The starting design is an 84-residue helical minibinder set against Cas2, a CRISPR-associated endoribonuclease of a type I-E system from Spirochaetia. The structures and the effects on binding described here all come from computational prediction, with nothing measured.

Target sequence: MVVIMLEKSTPSQRGEMSRLAIEVKSGVFVADISSRVRDKLWEKISKKWGLDAIMIYSSNSEQSYRIQFNGDPSREVINFDGIQLICKPKK

Starting binder sequence: SRRRIRRVFREVLRLMEDFKRNHPDPTPEEKARLYRDLRRLLEEEGLGPDAQVALYAIFIIYIEDDDDDDDEETDERIFEAAVR

Predicted starting complex, target first:
Amino acid sequence: MVVIMLEKSTPSQRGEMSRLAIEVKSGVFVADISSRVRDKLWEKISKKWGLDAIMIYSSNSEQSYRIQFNGDPSREVINFDGIQLICKPKK
Amino acid sequence: SRRRIRRVFREVLRLMEDFKRNHPDPTPEEKARLYRDLRRLLEEEGLGPDAQVALYAIFIIYIEDDDDDDDEETDERIFEAAVR
Repeated sequence: MVVIMLEKSTPSQRGEMSRLAIEVKSGVFVADISSRVRDKLWEKISKKWGLDAIMIYSSNSEQSYRIQFNGDPSREVINFDGIQLICKPKK
Repeated sequence: SRRRIRRVFREVLRLMEDFKRNHPDPTPEEKARLYRDLRRLLEEEGLGPDAQVALYAIFIIYIEDDDDDDDEETDERIFEAAVR
């Protein structure tokens, strides 16, 4: 299971995302894809498209997921008592 | 079973709606406590990492973004898919 958050994308890029994922709200995509497909998708987002993005994916880690970033996304990650949370920036 | 998973999802929604009602401007600490409670609920039901990611996506939408326009039926389907 993968969640991808994009902030600035073209209609073509969003169309490509929608072939693999459900856009549950503007810029938030959820996909049930393999780690191989996930890594190729992330390489495209981060390197080919160069988008400000966040990816959250299932892991056998203690928190059950991991978070990756590219660029300078507006959302922040905070660590509260060992839990990583994604927050919107406050003013 | 699908019935149990739907019941778990509805309990998650209920807890989040109660939180929003009781905490109209929640602190990061209050949000983290809610997330821990929701995570524990999934763990008690034996739900794995995929369900935890689906939960976190829904948590971000409802709690962090405070999005009242979200489609609960779509969220339920994503959550059900994550527990297969």

The binder lies mostly against the target's strands. Its helix 2 covers target Phe80, Ile83 and Leu85, and its Arg36 forms a salt bridge with target Asp81. Helix 3 runs through the middle of the site, where binder Val53 rests on target Met1, Tyr57 and Ser58, and binder Tyr56 both packs among hydrophobic side chains and hydrogen-bonds to the backbone of target Ile86. Helix 4 reaches target Val24 and Val30. Each round makes substitutions in the baseline, the best design so far.

## Round 1

Gln52Met + Ala81Leu is computed to be favorable. Binder Met52 lies against target Ser64, as the glutamine did. On helix 4, Ala81 had no stable contact, whereas the longer leucine reaches target Asp32. Binder Tyr35 also picks up target Tyr65, and binder Val53 picks up target Val2. Fuller packing may be the benefit, though the two substitutions cannot be judged separately. Both enter the baseline.

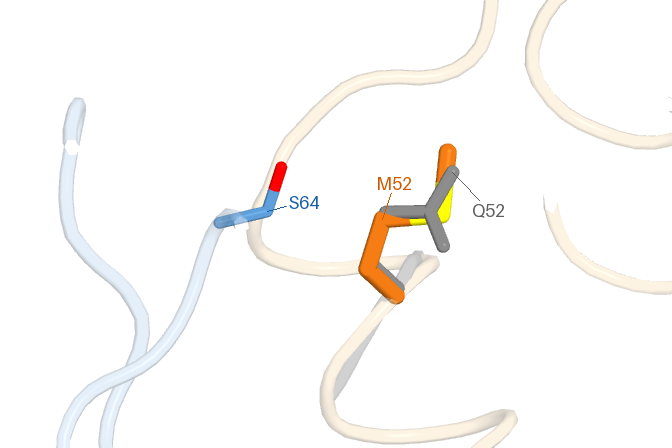
Gln52Met beside target Ser64, with the old side chain in gray, the new one in orange and target residues in blue. The close-ups each come from a single predicted structure, whose polar contacts are dashed; the discussion ignores those that don't recur across predictions.

## Round 2

Tyr35Lys + Glu64Ile is predicted to be severely damaging. Binder Tyr35 had covered target Tyr65, Ile83 and Leu85, while binder Glu64 had touched target Cys87 and hydrogen-bonded to the backbone of target Lys88. The variant cannot be placed on the target with confidence, so there are no new contacts to read. Plausibly, a charged lysine suits that hydrophobic patch poorly, but the isoleucine may share the blame. The baseline stands.

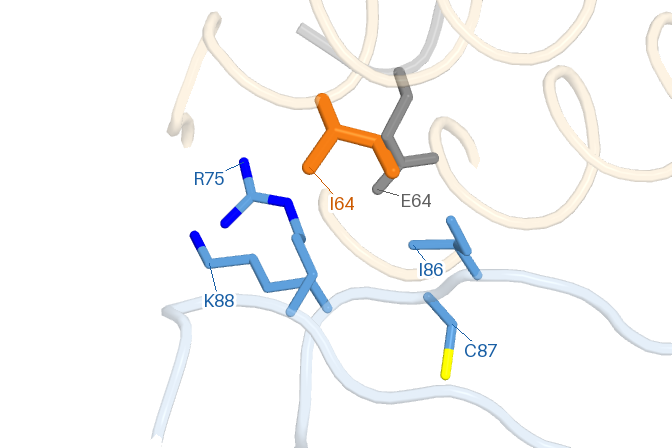
Glu64Ile with target Arg75, Ile86, Cys87 and Lys88.

## Round 3

With Asp50Lys + Tyr62Ile, predicted affinity is higher. Binder Asp50 had hydrogen-bonded to target Ser58 and the backbone of target Met1, but it sat near another negative charge, target Asp32. Lysine gives up those bonds, stays against Met1 and forms a salt bridge with Asp32. Binder position 62 has no lasting target contact either way. Turning repulsion into attraction is therefore the likelier explanation, although it is not tested alone. Both substitutions are kept.

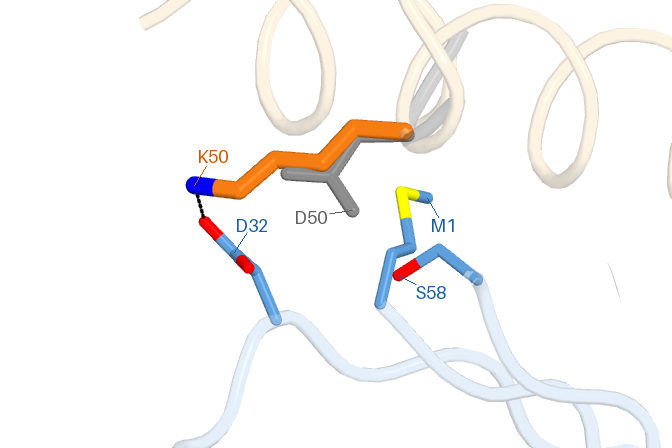
Asp50Lys with target Met1, Asp32 and Ser58.

## Round 4

Val53Tyr + Glu64Leu gives a poorer predicted binder. Compared with valine, binder Tyr53 adds packing on target Ile56 and Tyr65 and hydrogen bonds to the backbone of target Met1 and Ile56. Binder Leu64 lies on target Leu85 and Ile86, without the glutamate's bond to target Lys88. Meanwhile, binder Arg39 loses its hydrogen bonds to the backbone of target Glu62 and Gln63. The large ring may win its contacts at the expense of the surrounding fit. Neither substitution is retained.

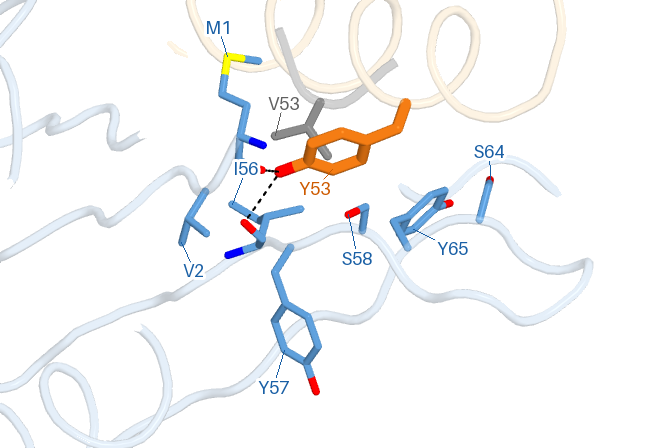
Val53Tyr among target Met1, Val2, Ile56, Tyr57, Ser58, Ser64 and Tyr65.

## Round 5

Glu64Trp + Arg77Tyr is computed to be unfavorable. Binder Trp64 packs on target Ile78, Leu85 and Cys87, giving up the glutamate's contacts with target Ile86 and Lys88. Binder position 77 touches target Ile22 as either arginine or tyrosine. The aromatic rings find hydrophobic partners, and the contacts do not clearly show why the pair falls short. The baseline is unchanged.

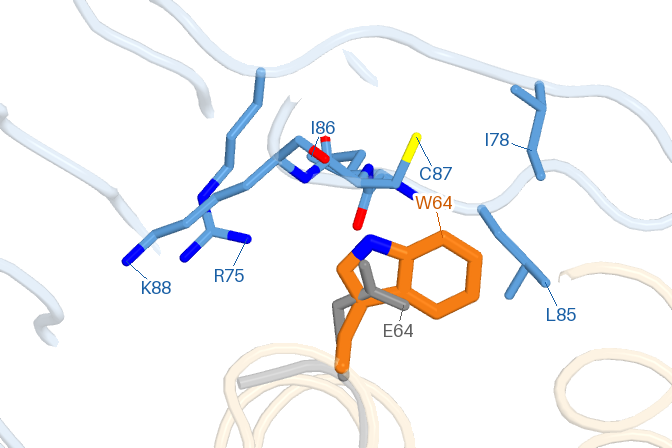
Glu64Trp with target Arg75, Ile78, Leu85, Ile86, Cys87 and Lys88.

## Round 6

Tyr35Val + Ile61Glu is predicted to be advantageous. Binder Val35 keeps the tyrosine's contacts with target Tyr65 and Ile83, so a small hydrophobic side chain appears sufficient there. Its neighbors gain packing: binder Lys31 on target Leu85, Ala32 on target Ile83 and Met52 on target Tyr65. Binder Glu61 loses the isoleucine's contact with target Val24 but stays against target Lys25, now offering an opposite charge. Closer seating of helix 2, better charge matching or both could account for the gain. The pair is carried forward.

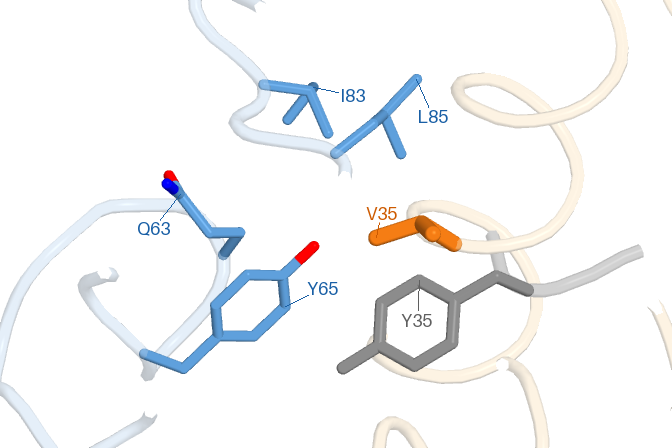
Tyr35Val with target Gln63, Tyr65, Ile83 and Leu85.

## Round 7

Predicted affinity is lower with Glu64Asp + Ile78Val. Each substitution shortens a side chain by one carbon. Binder Glu64 had packed on target Ile86, whereas aspartate only grazes target Arg75, Ile86 and Lys88. Binder position 78 moves from target Val24 to target Ile22 and Val30, and binder Asp65 switches its salt bridge from target Arg75 to Lys25. These are mostly exchanges of partners, with no obvious cause for the decline. The baseline stays.

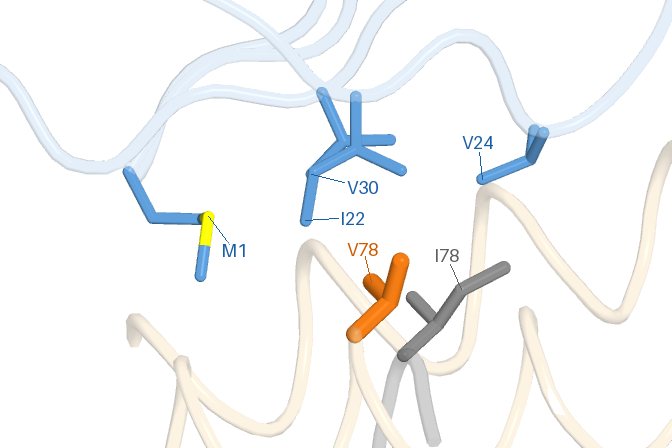
Ile78Val with target Met1, Ile22, Val24 and Val30.

## Round 8

The variant carrying Pro28Asn + Arg39Gln is a poorer predicted binder. Binder Asn28 touches target Ile78 and Phe80 just as the proline did, and binder Gln39 preserves the arginine's hydrogen bonds to target Ser64 and the backbone of target Glu62. However, binder Lys31 leaves target Leu85, and binder Val35 leaves target Ile83. Helix 2 may sit less snugly even though the substituted positions keep their partners. Both substitutions are dropped.

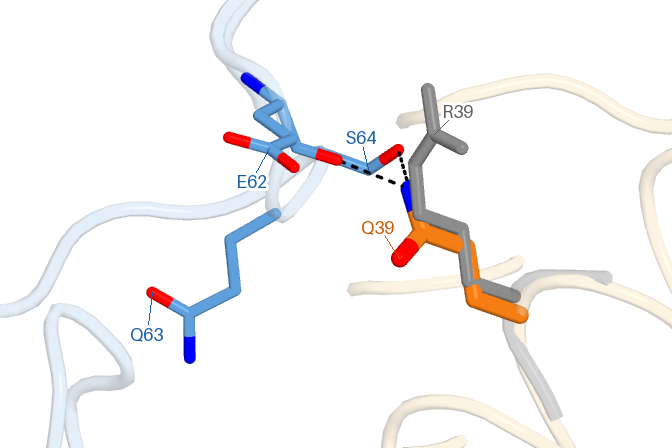
Arg39Gln with target Glu62, Gln63 and Ser64.

## Round 9

Glu29Arg + Glu64Arg is computed to be unfavorable. Binder position 29 packs on target Phe80 with either charge. Binder Arg64 finds no stable partner in place of the glutamate's contact with target Ile86, and binder Ile60 loses Ile86 too. A positive charge may be unwelcome near target Arg75 and Lys88, though the paired change leaves this uncertain. The baseline is retained.

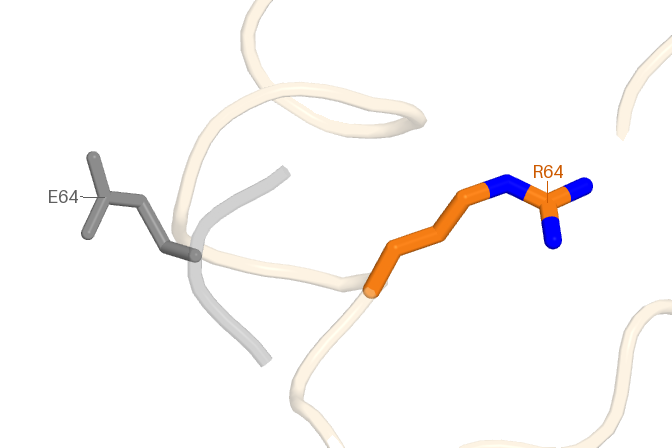
Glu64Arg, with the old binder laid onto the new pose and no target residue near enough to draw.

## Round 10

For Glu29Arg + Glu64Met, predicted affinity is much lower. Binder Arg29 again rests on target Phe80. Binder Met64 trades target Ile86 for target Met5 and Arg75, with a backbone hydrogen bond to the latter. More tellingly, binder Tyr56 loses its packing on target Leu85 and Ile86 and its bond to the Ile86 backbone. Since this round and round 9 differ only at position 64, methionine is the worse choice in this setting, perhaps because it unseats that central tyrosine. The variant is set aside.

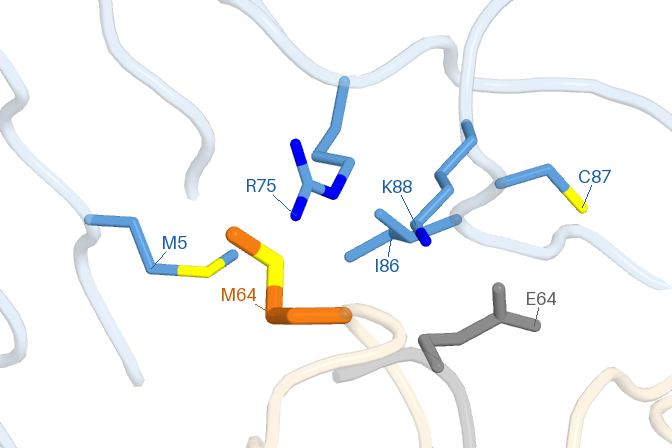
Glu64Met with target Met5, Arg75, Ile86, Cys87 and Lys88.

## Round 11

Glu17Arg + Ile60Val + Asp66Gly + Asp75Ala yields a better predicted binder. Binder Val60 keeps the isoleucine's packing on target Met5 and Ile86. Binder positions 17 and 75 have no stable target contact before or after, and glycine at loop position 66 removes only a glancing contact with target Lys88. Elsewhere, binder Leu81 settles on target Ile22 and Val30, and binder Ala32 on target Phe80. That packing may help, as may shedding negative charge from an acidic binder, but no single substitution can be credited. All four join the baseline.

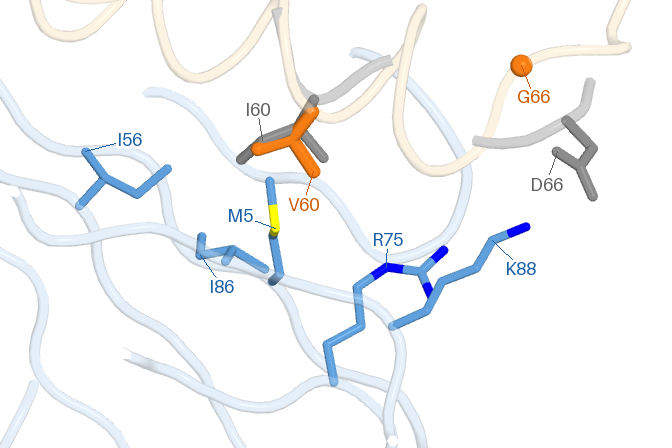
Ile60Val and Asp66Gly with target Met5, Ile56, Arg75, Ile86 and Lys88.

## Round 12

Ala32Ile + Arg36Gln + Arg39Leu + Glu64Asp is computed to be strongly unfavorable. Binder Gln36 still touches target Ile83 but cannot form the arginine's salt bridge with target Asp81. Binder Leu39 loses the hydrogen bond to the backbone of target Glu62, having no polar group on its side chain. Binder Ile32 adds target Leu85, yet binder Val35 comes away from target Tyr65 and Ile83. Binder Asp64 gains packing on target Cys87 and a backbone bond to target Lys88, apparently too little to offset the losses along helix 2. None of these is kept.

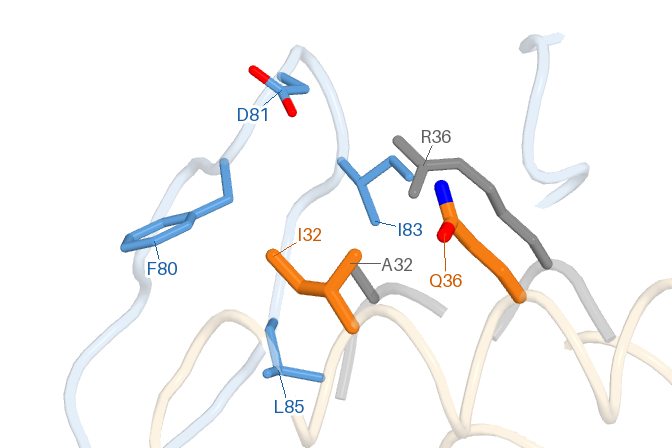
Ala32Ile and Arg36Gln with target Phe80, Asp81, Ile83 and Leu85.

## Round 13

Glu29Arg + Glu64Leu is computed to be favorable. Binder Arg29 packs on target Phe80, as the glutamate did. Binder Glu64 by now only brushes target Ile86, Cys87 and Lys88, and leucine makes no stable contact at all. The contacts do not explain the improvement. Each substitution has already appeared in a losing variant, with another partner and an earlier baseline, so a loss for a pair need not condemn both members. This pair is adopted.

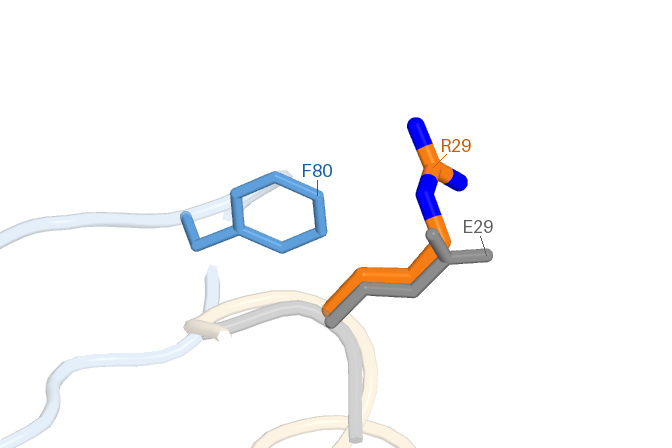
Glu29Arg beside target Phe80.

## Round 14

Ala32Leu + Arg36Asp + Arg77Glu + Leu81Met is predicted to be damaging. Binder Leu32 and Met81 keep the partners of the residues they replace, and binder Glu77 firms up a marginal contact with target Val24. Binder Asp36, however, loses both target Ile83 and the salt bridge to target Asp81, whose charge it now shares. As in round 12, enlarging position 32 and replacing Arg36 coincide with binder Val35 leaving target Tyr65 and Ile83, and either could be responsible. The baseline holds.

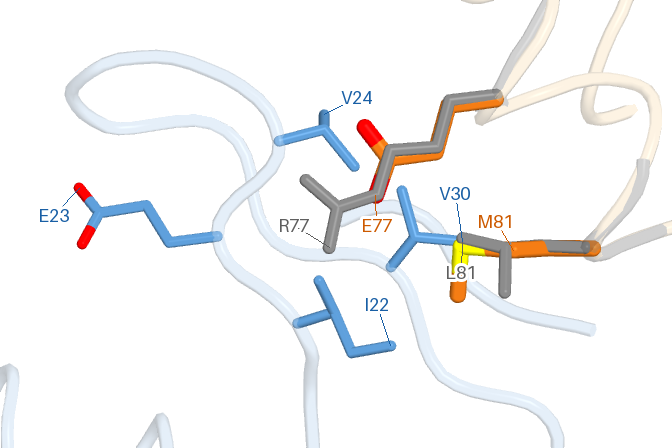
Leu81Met and Arg77Glu with target Ile22, Glu23, Val24 and Val30.

## Round 15

Lys31Ile + Val53Met makes a far poorer predicted binder. Binder Ile31 retains target Leu85 but loses the lysine's contact with target Cys87. Binder Met53 keeps the valine's partners and adds target Met1, Val2 and Tyr65. Around it, binder Pro49 leaves target Ser58, binder Val35 leaves target Tyr65, and the salt bridge from binder Arg36 to target Asp81 breaks. As with tyrosine in round 4, extra bulk at position 53 may prop the surfaces apart, though it is not tested alone. Neither substitution is carried forward.

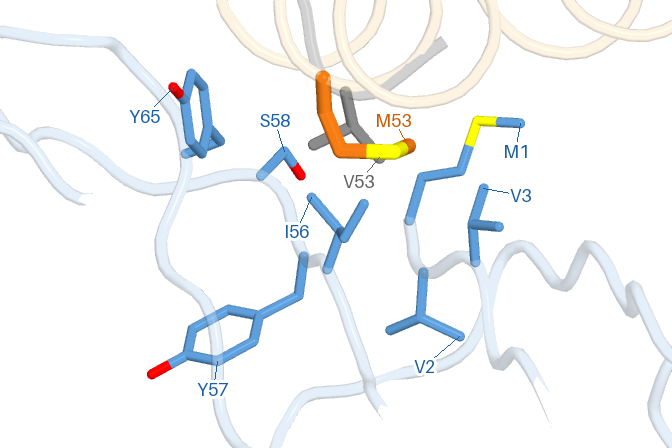
Val53Met among target Met1, Val2, Val3, Ile56, Tyr57, Ser58 and Tyr65.

## Round 16

Arg29Val + Glu61Leu lowers predicted affinity. Binder Val29 maintains the contact with target Phe80. In this baseline, binder Glu61 forms salt bridges with target Lys25 and Arg75, makes a backbone hydrogen bond to Lys25, and packs on target Met5 and Val28. Leucine merely skims Met5 and Lys25. Losing the acid between those basic residues is the likely cost, consistent with round 6. The baseline is left as it is.

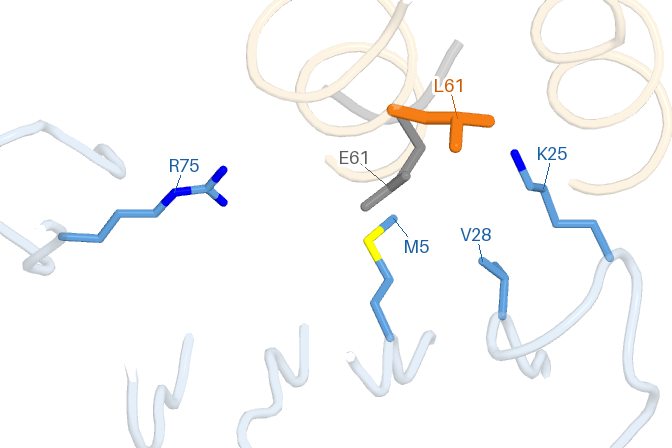
Glu61Leu with target Met5, Lys25, Val28 and Arg75.

## The resulting design

The best design is the one from round 13, which has a confidently modelled interface and is a far better predicted binder than the start. It carries Glu17Arg + Glu29Arg + Tyr35Val + Asp50Lys + Gln52Met + Ile60Val + Ile61Glu + Tyr62Ile + Glu64Leu + Asp66Gly + Asp75Ala + Ala81Leu.

Final binder sequence: SRRRIRRVFREVLRLMRDFKRNHPDPTPREKARLVRDLRRLLEEEGLGPKAMVALYAIFVEIILDGDDDDDEETAERIFELAVR

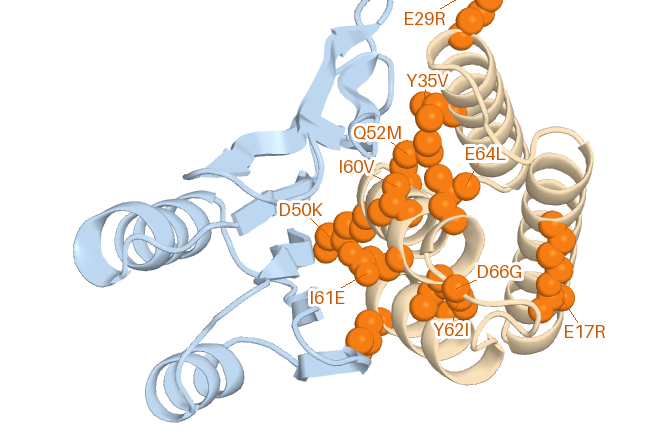
The whole final complex, with the target in pale blue, the binder in pale orange and side chains that differ from the start as orange spheres.

## What the target wants

The predictions favor compact hydrophobic side chains against the target's strands. Binder Ala32 and Val35 cover the patch of target Phe80, Ile83 and Tyr65, while binder Val53, Ala57 and Val60 lie along target Val3, Ile56, Tyr57 and Ile86. Among them, binder Tyr56 supplies both a ring for packing and a hydrogen bond to the backbone of target Ile86. Helix 4 extends the hydrophobic cover, with binder Ile78 on target Val24 and Leu81 on target Ile22 and Val30.

Around this core, the predictions favor matched polar partners: binder Arg36 for target Asp81, Lys50 for target Asp32, Glu61 and Asp65 for the basic patch of target Lys25, Arg75 and Lys88, and Arg39 for the backbone of target Glu62.

They disfavor variants that enlarge binder positions 32 or 53, put lysine at 35, remove those matched charges or dislodge Tyr56. Position 64 calls for caution, since leucine is the only replacement found in an improved design and it has no stable target contact there. Because substitutions always come in groups, these preferences are inferences, but they repeatedly suggest that new contacts at one position are worth little if the neighbors lose theirs.